Client: The target is D-aminoacyl-tRNA deacylase from Bacillota, and the sequence may be one domain of it.
Target sequence: MKIIIQRVLSAECVVDGVTSGKIDRGLLVFVGVEEDDTDCDLLIAVKKIPEVRIFKDENGKISLSASDIGGSILLISNFTLCGSVKHGRRPDFISAAKAEKAKEYYDRLIDLISEKLPVQTGVFGASMKITAVNDGPVNIIIYTKEM
Starting binder sequence: GIAQYKKMLKQIPRQIANLIKNAKELVEYYLDQIEETARETGDQEEIADLKKELREGIEDFFEDVRDAILMYRQVSKELKAAQ

Backbone model:
């Protein structure tokens, strides 16, 4: 499972001119589910996303998680994170999960993270317009197979 | 299912090996940074912060290893029950 975490002052997802999810201070998170993902990969993501320490404390040090600051998460399904250009300039998506598995894992990820923090969402499989105010920037890449 | 459980029982030991390797790298990095700071500036506040960050990383490592071991035991139990 491939994940991008962005520290944001705000983020919003719009589908067909309608907001699907919007957050203030928190995390914009993109998730690419791989075909060989298991519950191991899912539970790593559930643990890491709310607990990664990328927010500044009172002294300006990056020491606080989204959980510590009571931040929100905008969680976006993005199979193109599984994209590779190792075979040429047209990306391939060989490692990406099929839509059924990707949706199942995305829905389970929403449910499990929502037990910890407020979660706003995109729309699975939709064309999404996403705006964000990056704070820093601070962007973290997680590949669950390396964890 | 059974197939996923078997895959997880192979994956979890690899995850534990990665946790150990990553913890070793973390300890080496922070010990090097503490030594360098002591030699170059002697800034005791920065040294204290580095030690705190190292302690937090070690605590995170032990929590993650415990969770991986518990998951291995649970998946082993589920596989036996499914067979």
């Amino acid at each position: 499972m491939k994940i991008i975490i962005q520290r944001v002052l705000s983020a919003e997802c719009v589908v067909d001119g309608v907001t699907s999810g919007k957050i203030d201070r928190g995390l914009l998170v993109f998730v690419g589910v791989e075909e060989d993902d298991t519950d191991c990969d899912l539970l790593i993501a559930v643990k890491k996303i709310p607990e990664v320490r990328i927010f500044k404390d009172e002294n300006g040090k990056i020491s606080l998680s989204a959980s510590d600051i009571g931040g929100s998460i905008l969680l976006i399904s993005n199979f193109t994170l599984c994209g590779s250009v190792k075979h040429g300039r047209r990306p391939d998506f060989i490692s990406a999960a099929k839509a059924e598995k990707a949706k199942e894992y995305y829905d389970r990820l929403i449910d499990l993270i929502s037990e910890k923090l407020p979660v706003q969402t995109g729309v699975f499989g939709a064309s999404m317009k996403i705006t964000a105010v990056n704070d820093g920037p601070v962007n973290i890449i997680i590949y669950t197979k390396e964890m | 299912g059974i197939a996923q459980y078997k895959k997880m029982l192979k994956q979890i030991p690899r995850q534990i090996a990665n946790l150990i390797k990553n913890a070793k790298e973390l300890v080496e990095y922070y010990l090097d940074q503490i030594e360098e700071t002591a030699r170059e500036t002697g800034d005791q506040e920065e040294i204290a912060d580095l030690k705190k960050e190292l302690r937090e990383g070690i605590e995170d490592f032990f929590e993650d290893v415990r969770d991986a071991i518990l998951m291995y035991r649970q998946v082993s139990k589920e596989l036996k029950a499914a067979q």
All structures and binding outcomes discussed here come from a structure prediction model; no assay has measured any of them.

Client: The first design makes two changes, Gln11 to Trp on the binder's first helix and Asp49 to Ala on its second. Gln11 hydrogen-bonds to the target's Thr38 and Asp41 and rests against Cys40, while Asp49 forms a salt bridge with the target's Lys61. Do these changes weaken the interaction between the binder and the target?

Consultant: Yes, the predicted interaction weakens by a large margin, so the starting design remains the working design. The variant's predicted placement is too uncertain to read new contacts. Trp is far bulkier than Gln, and Ala cannot pair with a lysine's charge; either could contribute.

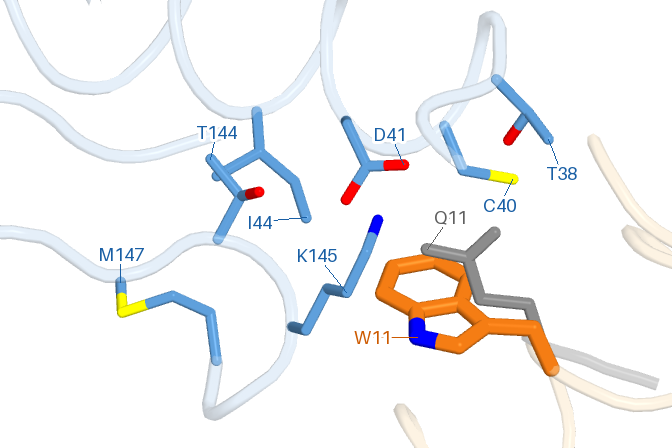
Binder change Gln11 to Trp, old side chain in gray and new one in orange, with target residues including Thr38, Cys40 and Asp41 in blue. Each close-up shows one of several predicted models, with close polar atoms joined by dashes; the text counts only contacts that most of the models share.

Client: Next, Gln11 to Ala with Gln15 to Leu, both on helix 1. Gln11 has the contacts just described, and Gln15 only grazes the target's Ile44 and Met147. Does this variant hold on to the target more tightly?

Consultant: Seemingly not; its predicted grip is much looser, and the working design stays. No dependable contacts can be read for either new residue. Ala11 has no side-chain group to hydrogen-bond with Thr38 or Asp41, which may be part of the cost, though Leu15 could share the blame.

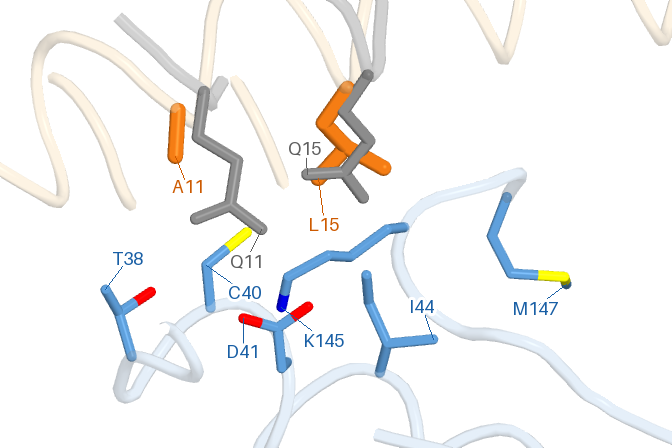
Binder changes Gln11 to Ala and Gln15 to Leu, near target residues Thr38, Cys40, Asp41, Ile44 and Met147.

Client: Good or bad for binding: Lys7 to Val on helix 1, together with Met71 to Glu on helix 2? Lys7 lies against the target's Thr38, and Met71 against its Cys40 and Leu43.

Consultant: Bad, by prediction, and the working design is kept. The modelled pose is unreliable, so the new contacts are unknown. A likely problem is Glu71, which would put a charge where Met71 met the nonpolar Leu43, but the two changes can't be separated.

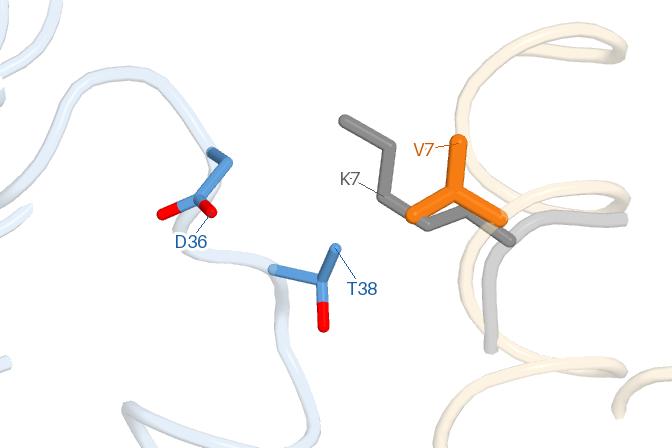
Binder change Lys7 to Val, near target residues Asp36 and Thr38.

Client: Sort this pair into one of three bins, stronger binder, weaker binder or no change: Gln4 to Ile and Asn18 to Ile, both on helix 1. Gln4 touches the target's Thr38, and Asn18 skims Lys145, Glu146 and Met147.

Consultant: Weaker binder, as predicted. The working design is unchanged, and again the model doesn't settle on a trustworthy pose. Both changes replace a polar side chain with a greasy one that can't hydrogen-bond, which may suit these polar surroundings poorly.

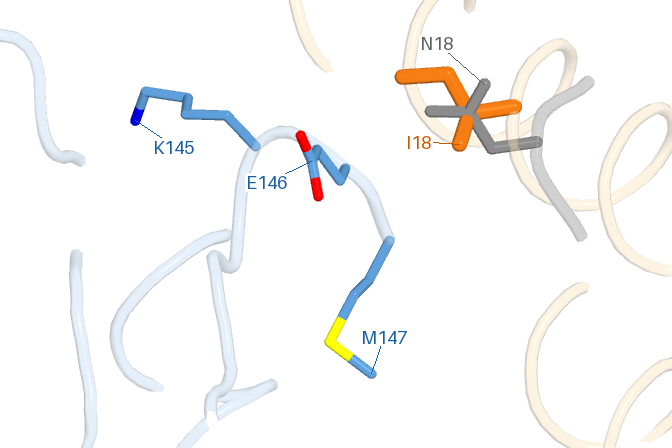
Binder change Asn18 to Ile, near target residues Lys145, Glu146 and Met147.

Client: Does Asn18 to Ile help or hurt when it comes with Asp49 to Glu instead? Asn18 still skims the target's Lys145 to Met147 stretch, and Asp49 still pairs with Lys61.

Consultant: It is predicted to hurt, so the working design holds. Contacts can't be read with confidence here either. Glu49 keeps the negative charge, so lost charge can't be the reason at that position; the longer side chain or Ile18 may be at fault.

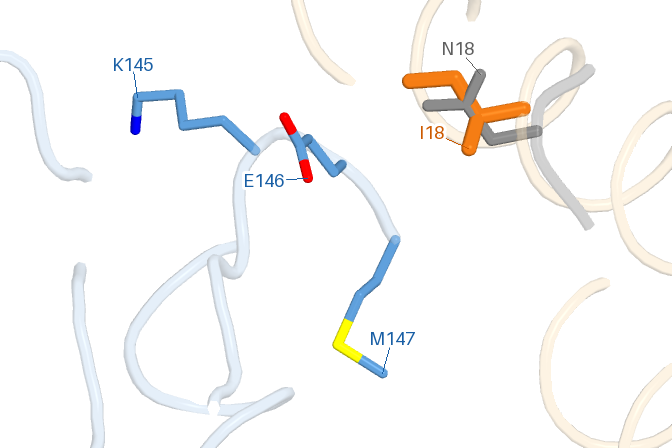
Binder change Asn18 to Ile in the design that also carries Asp49 to Glu, near target residues Lys145, Glu146 and Met147.

Client: How does a variant with Leu26 to Phe on helix 1 and Asp49 to Gln on helix 2 stack up against the working design? Leu26 has no steady contact with the target, and Asp49 has its salt bridge with Lys61.

Consultant: Ahead of it, by prediction, and it becomes the new working design. Gln49 still lies against Lys61 but gives up the salt bridge, and Phe26 touches nothing steadily. Elsewhere, the binder's Asn22 gains a hydrogen bond to the backbone of the target's Glu146. That may help, but the contacts don't show which change brought it about.

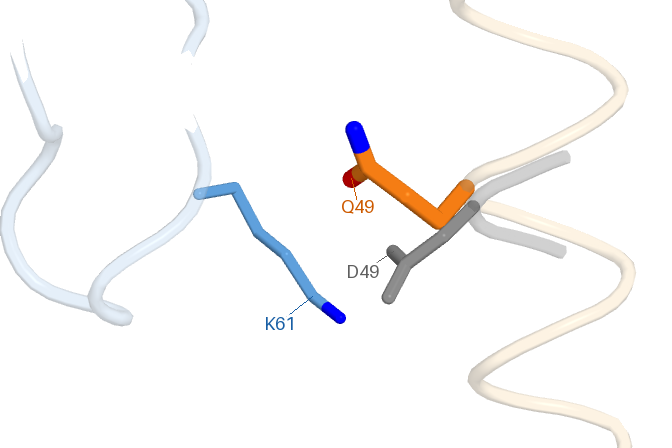
Binder change Asp49 to Gln, near target residue Lys61.

Client: From that design, take Gln15 to Asn and Asn18 to Phe on helix 1. Gln15 brushes the target's Cys40, Ile44 and Met147; Asn18 now hydrogen-bonds to the backbone of Lys145 and rests on Glu146. Do these changes weaken the interaction?

Consultant: No, the predicted interaction tightens, and both changes are carried forward. Asn15 hydrogen-bonds to the backbone of the target's Thr144 and touches Met147. Phe18 sits against Glu146 and Met147, and the binder's Leu19 now reaches Met147 too. Phe's large aromatic surface probably suits Met147, though the pair came together.

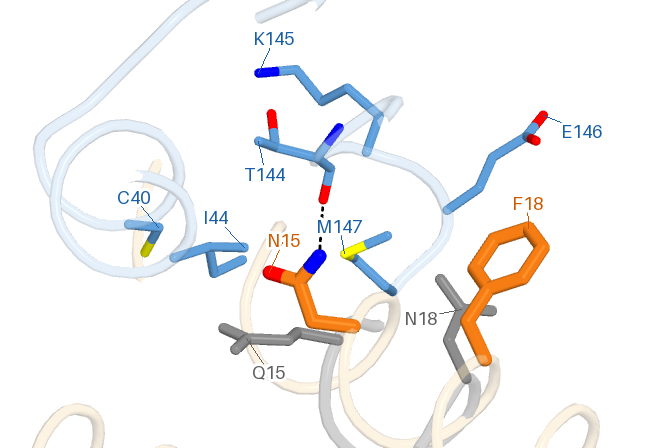
Binder changes Gln15 to Asn and Asn18 to Phe, near target residues Thr144, Lys145, Glu146 and Met147.

Client: Does a variant with Gln11 to Met and Phe18 to Val hold on more tightly? Gln11 keeps its hydrogen bonds to the target's Thr38 and Asp41, and Phe18 covers Glu146 and Met147.

Consultant: Seemingly not; the predicted grip loosens greatly, and the working design stands. The pose is too uncertain to give new contacts. Met11 can't replace Gln's hydrogen bonds in kind, and Val18 offers much less surface than Phe, so both are plausible causes.

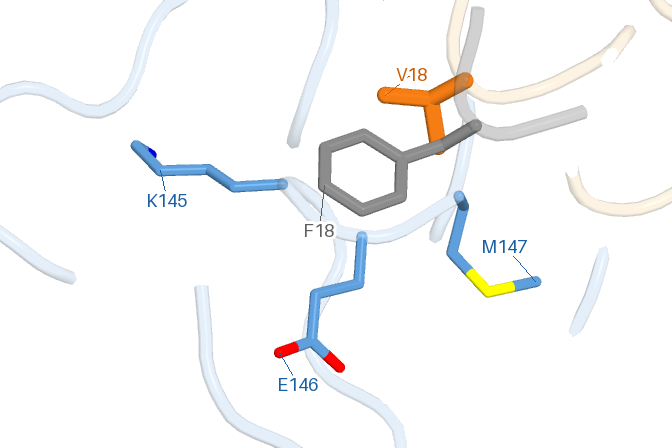
Binder change Phe18 to Val, near target residues Lys145, Glu146 and Met147.

Client: Good or bad for binding: Asp60 to Tyr and Asp67 to Asn, both on helix 2? Asp60 forms a salt bridge with the target's Arg53, and Asp67 comes only loosely near Lys47.

Consultant: Bad, and by a wide predicted margin, so neither is kept. No new contacts can be trusted. Both changes remove a negative charge facing a positively charged target residue, which is the likeliest reason.

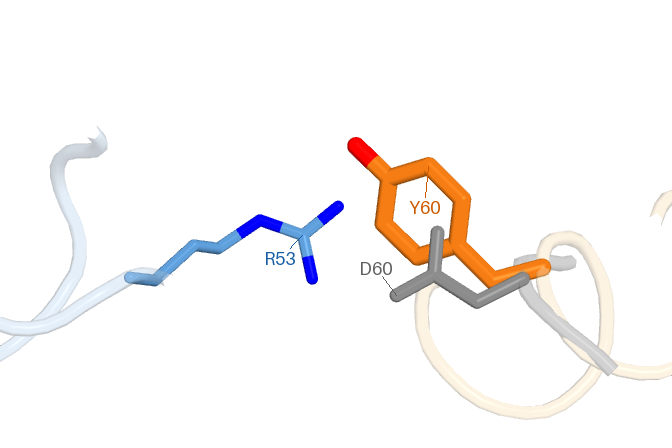
Binder change Asp60 to Tyr, laid onto the earlier design's pose, near target residue Arg53.

Client: Stronger binder, weaker binder or no change: Glu63 to Ser and Ala68 to His on helix 2? Glu63 pairs with the target's Lys47 but also sits close to the like-charged Glu51. Ala68 has no steady contact.

Consultant: Stronger binder, by prediction, and this is the new working design. Ser63 hydrogen-bonds to Lys47, His68 reaches Ile44, and the binder's Asp64 and Asp67 both gain salt bridges with Lys47. Phe18 loses its touch on Met147. Relief from the repulsion with Glu51 may contribute, but His68 could matter as much.

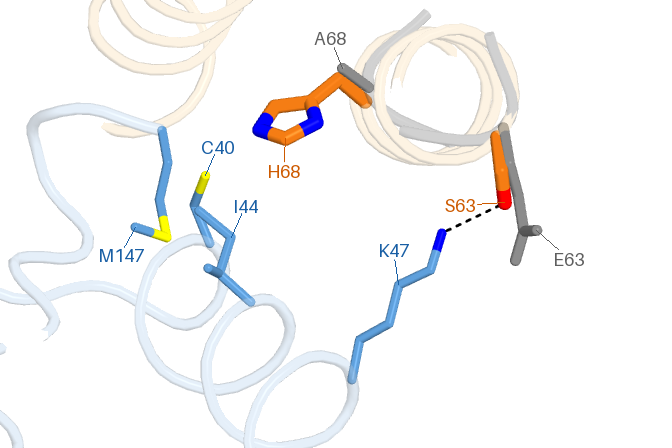
Binder changes Glu63 to Ser and Ala68 to His, near target residues Ile44, Lys47 and Met147.

Client: Does Gln11 to Met with Asn15 to Glu help or hurt? Gln11 hydrogen-bonds to the target's Thr38 and Asp41, and Asn15 to the backbone of Thr144 while touching Met147.

Consultant: Predicted to hurt, badly, so the working design stays. The model gives no dependable contacts for either residue. Met11 again lacks Gln's hydrogen-bonding group, and Glu15 adds a negative charge; their shares can't be told apart.

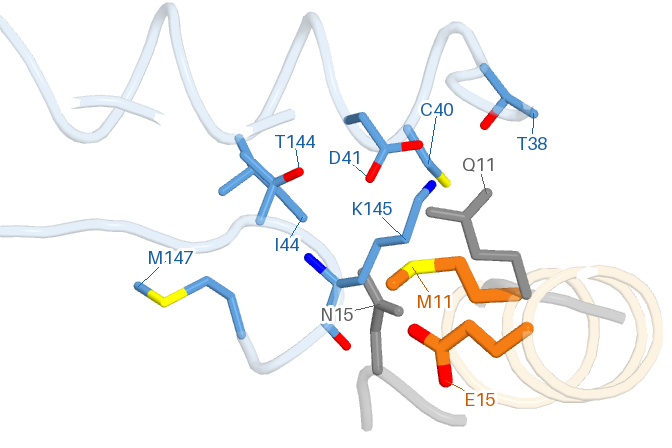
Binder changes Gln11 to Met and Asn15 to Glu, near target residues Thr38, Asp41, Thr144 and Met147.

Client: How does a variant with Glu56 to Met and Met71 to Phe, both on helix 2, stack up against the working design? Glu56 just grazes the target's Arg53, and Met71 lies against Cys40 and Leu43.

Consultant: Roughly level, by prediction, so the working design is retained. Met56 touches Arg53 more firmly, and Phe71 keeps Cys40 and Leu43 while adding Asp39. Position 71 seems to accept another large nonpolar side chain, but the extra contact brings no predicted gain.

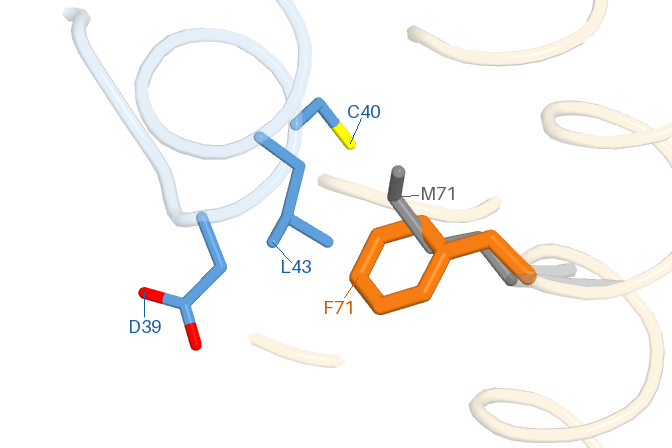
Binder change Met71 to Phe, near target residues Asp39, Cys40 and Leu43.

Client: Do Asn15 to Gln and Phe18 to Asn weaken the interaction? Asn15 holds the backbone of the target's Thr144 and touches Met147, and Phe18 rests on Glu146.

Consultant: Yes, the predicted loss is large, and the working design is unchanged. Gln15 keeps Met147 but not the hydrogen bond to Thr144, and Asn18 has only glancing contact with Lys145 to Met147. Also gone are Lys7's salt bridge with the target's Asp36, Leu19's contact with Met147 and Asn22's hydrogen bond to Glu146. The smaller, polar Asn18 probably covers less of this end of the target.

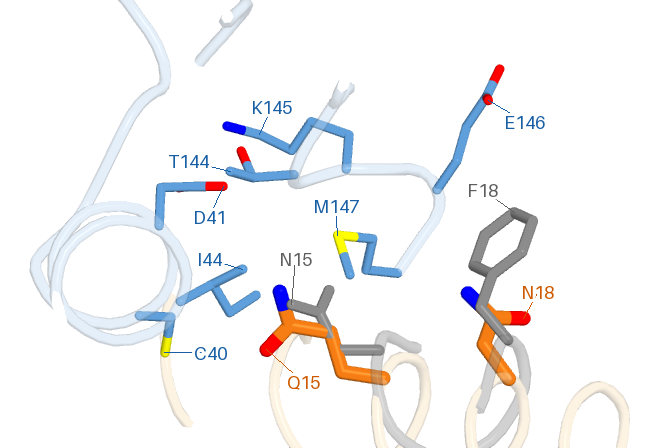
Binder changes Asn15 to Gln and Phe18 to Asn, near target residues Thr144, Lys145, Glu146 and Met147.

Client: Does a variant with Phe18 to Gln and Arg66 to Met hold on more tightly? Phe18 rests on the target's Glu146; Arg66, on helix 2, has no steady contact.

Consultant: Seemingly not; its predicted grip loosens, and the working design remains. Gln18 still meets Glu146, and Met66 touches nothing steadily, but Lys7 loses its salt bridge with Asp36. Losing Phe's aromatic surface may matter, though Arg66 changed as well.

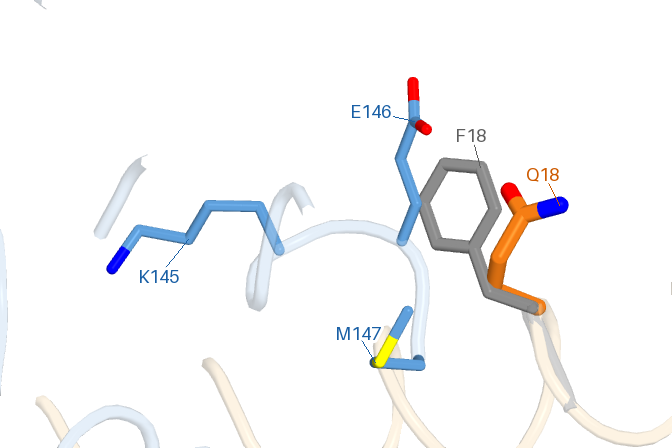
Binder change Phe18 to Gln, near target residues Lys145, Glu146 and Met147.

Client: Good or bad for binding: Asn15 to Ser on helix 1 and Glu56 to Asn on helix 2? Asn15 hydrogen-bonds to the backbone of the target's Thr144 and touches Met147, and Glu56 grazes Arg53.

Consultant: Bad, with a large predicted drop, so the working design stays. Ser15 hydrogen-bonds to the backbone of Met147 instead, and Asn56 still only grazes Arg53. Phe18 regains Met147, but Leu19 loses it and Asn22 drops its hydrogen bond to Glu146. Ser's shorter side chain may fill this spot less well.

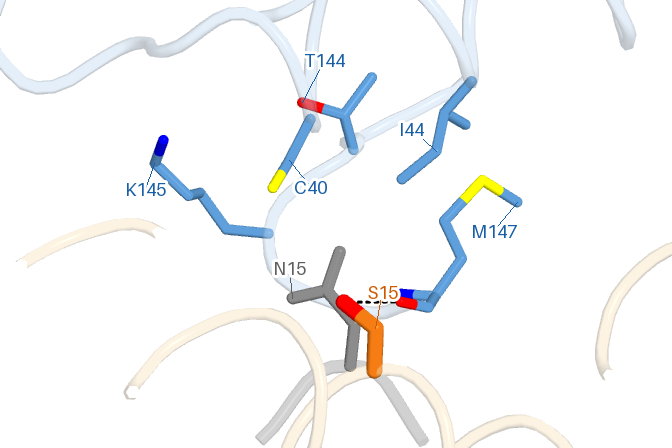
Binder change Asn15 to Ser, near target residues Ile44, Thr144 and Met147.

Client: Which bin, stronger, weaker or no change, suits Gln11 to Asp with Leu19 to Arg on helix 1? Gln11 hydrogen-bonds to the target's Thr38 and Asp41, and Leu19 touches Met147.

Consultant: Weaker binder, with a large predicted loss; the working design is kept. The new contacts can't be read reliably. Asp11 would bring a negative charge close to the target's own Asp41, a probable source of repulsion, while the effect of Arg19 can't be separated.

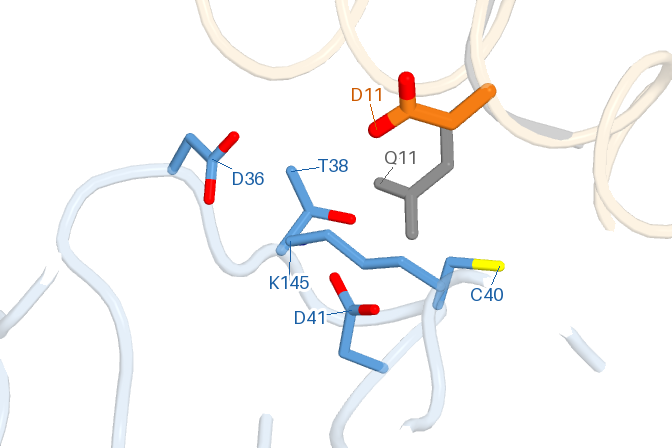
Binder change Gln11 to Asp, near target residues Asp36, Thr38, Cys40 and Asp41.

Client: Do Asp67 to Leu and Met71 to Leu, both on helix 2, help or hurt? Asp67 has a salt bridge with the target's Lys47, and Met71 lies against Cys40 and Leu43.

Consultant: They hurt, by prediction, and the working design holds. Leu71 keeps both of Met71's contacts, whereas Leu67 only skims Leu43 and Lys47, and Asp64 loses its salt bridge with Lys47. The missing negative charge at 67 is the likelier reason.

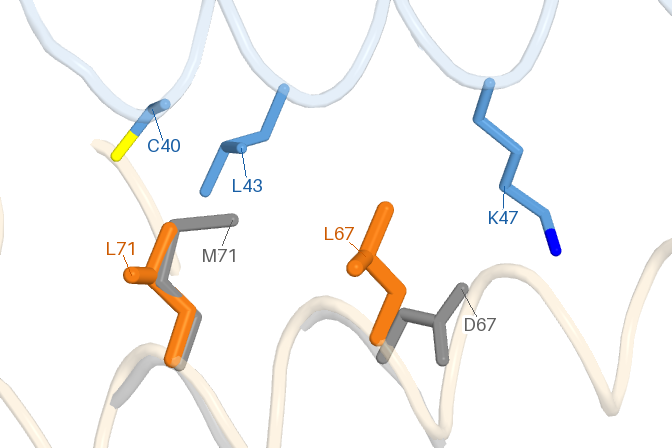
Binder changes Asp67 to Leu and Met71 to Leu, near target residues Cys40, Leu43 and Lys47.

Client: How does a variant with Leu19 to Met and Asn22 to Asp on helix 1 compare with the working design? Leu19 touches the target's Met147, and Asn22 hydrogen-bonds to the backbone of Glu146.

Consultant: Behind it, by prediction, so nothing is carried forward. Met19 keeps Met147, but Asp22 has no steady contact, and Lys7's salt bridge with Asp36 disappears. A negative charge at 22 probably sits poorly near the acidic Glu146.

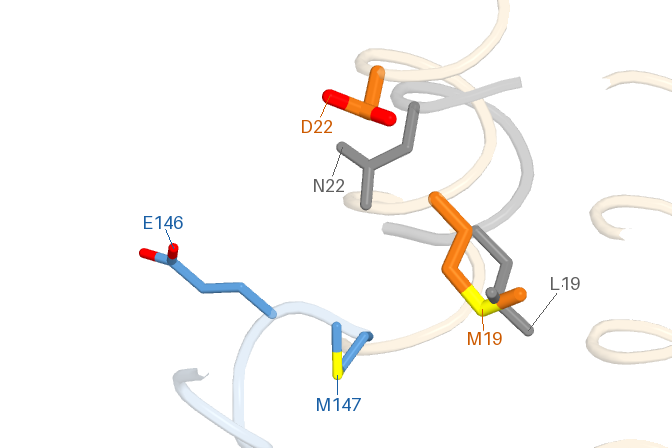
Binder changes Leu19 to Met and Asn22 to Asp, near target residues Glu146 and Met147.

Client: Do Leu19 to Ala and Tyr30 to Lys, on helix 1, weaken the interaction? Leu19 touches the target's Met147, and Tyr30 has no steady contact.

Consultant: No, the predicted interaction tightens, and this becomes the working design. Ala19 only grazes Met147, Lys30 has no steady contact, and Met71 loses its touch on Cys40. The contacts don't explain the gain.

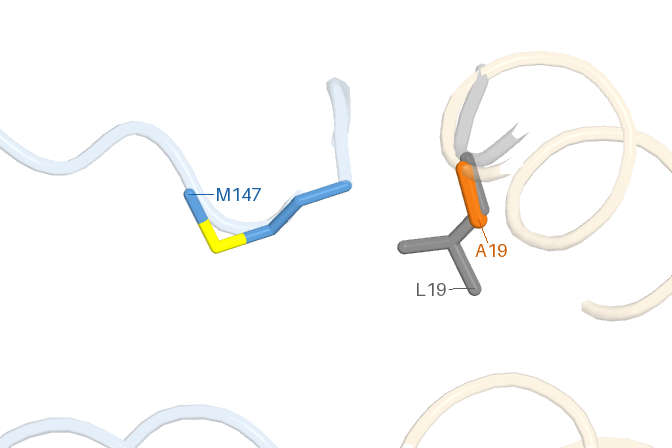
Binder change Leu19 to Ala, near target residue Met147.

Client: Which design is the overall best, and what does this target want from a binder?

Consultant: The last one discussed is the best overall, and it is predicted to bind far better than the start.
Final binder sequence: GIAQYKKMLKQIPRNIAFAIKNAKEFVEYKLDQIEETARETGDQEEIAQLKKELREGIEDFFSDVRDHILMYRQVSKELKAAQ

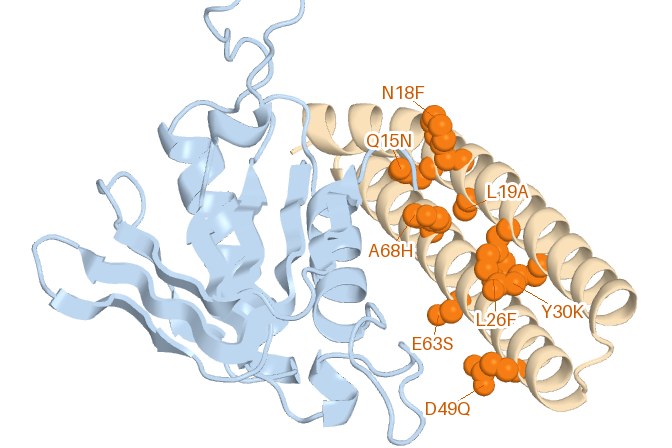
The whole final complex, with the target in pale blue, the binder in pale orange and side chains that differ from the start as orange spheres.

Consultant: On helix 1, the predictions favor Gln at 11, bonded to the target's Thr38 and Asp41. Trp, Ala, Met and Asp there all came with large predicted losses, though always beside another change. They also favor Asn at 15, reaching the backbone of Thr144, and a large aromatic at 18 by Glu146; smaller or polar replacements for Phe18 did worse, again in pairs. Asn22 looks better than Asp beside Glu146. Lys7, opposite Asp36, seems worth keeping.

On helix 2, the target's lysines and arginine call for negative charge at 60, 64 and 67, facing Arg53, Lys47 and Lys48. More acid isn't always better: Ser63 and Gln49 both arrived in improved designs, each with a partner change. His68 adds contact with Ile44 and the backbone of Met147. Position 71 wants a large nonpolar side chain against Leu43, and a charge there looks unwise.

What to avoid, then, is acid near Asp41 or Glu146, loss of the acids facing Lys47 and Arg53, and trading Gln11 away. Contact alone is a poor guide, since Phe71 came with added contact but no predicted gain, and Ala19 with less contact in a better design.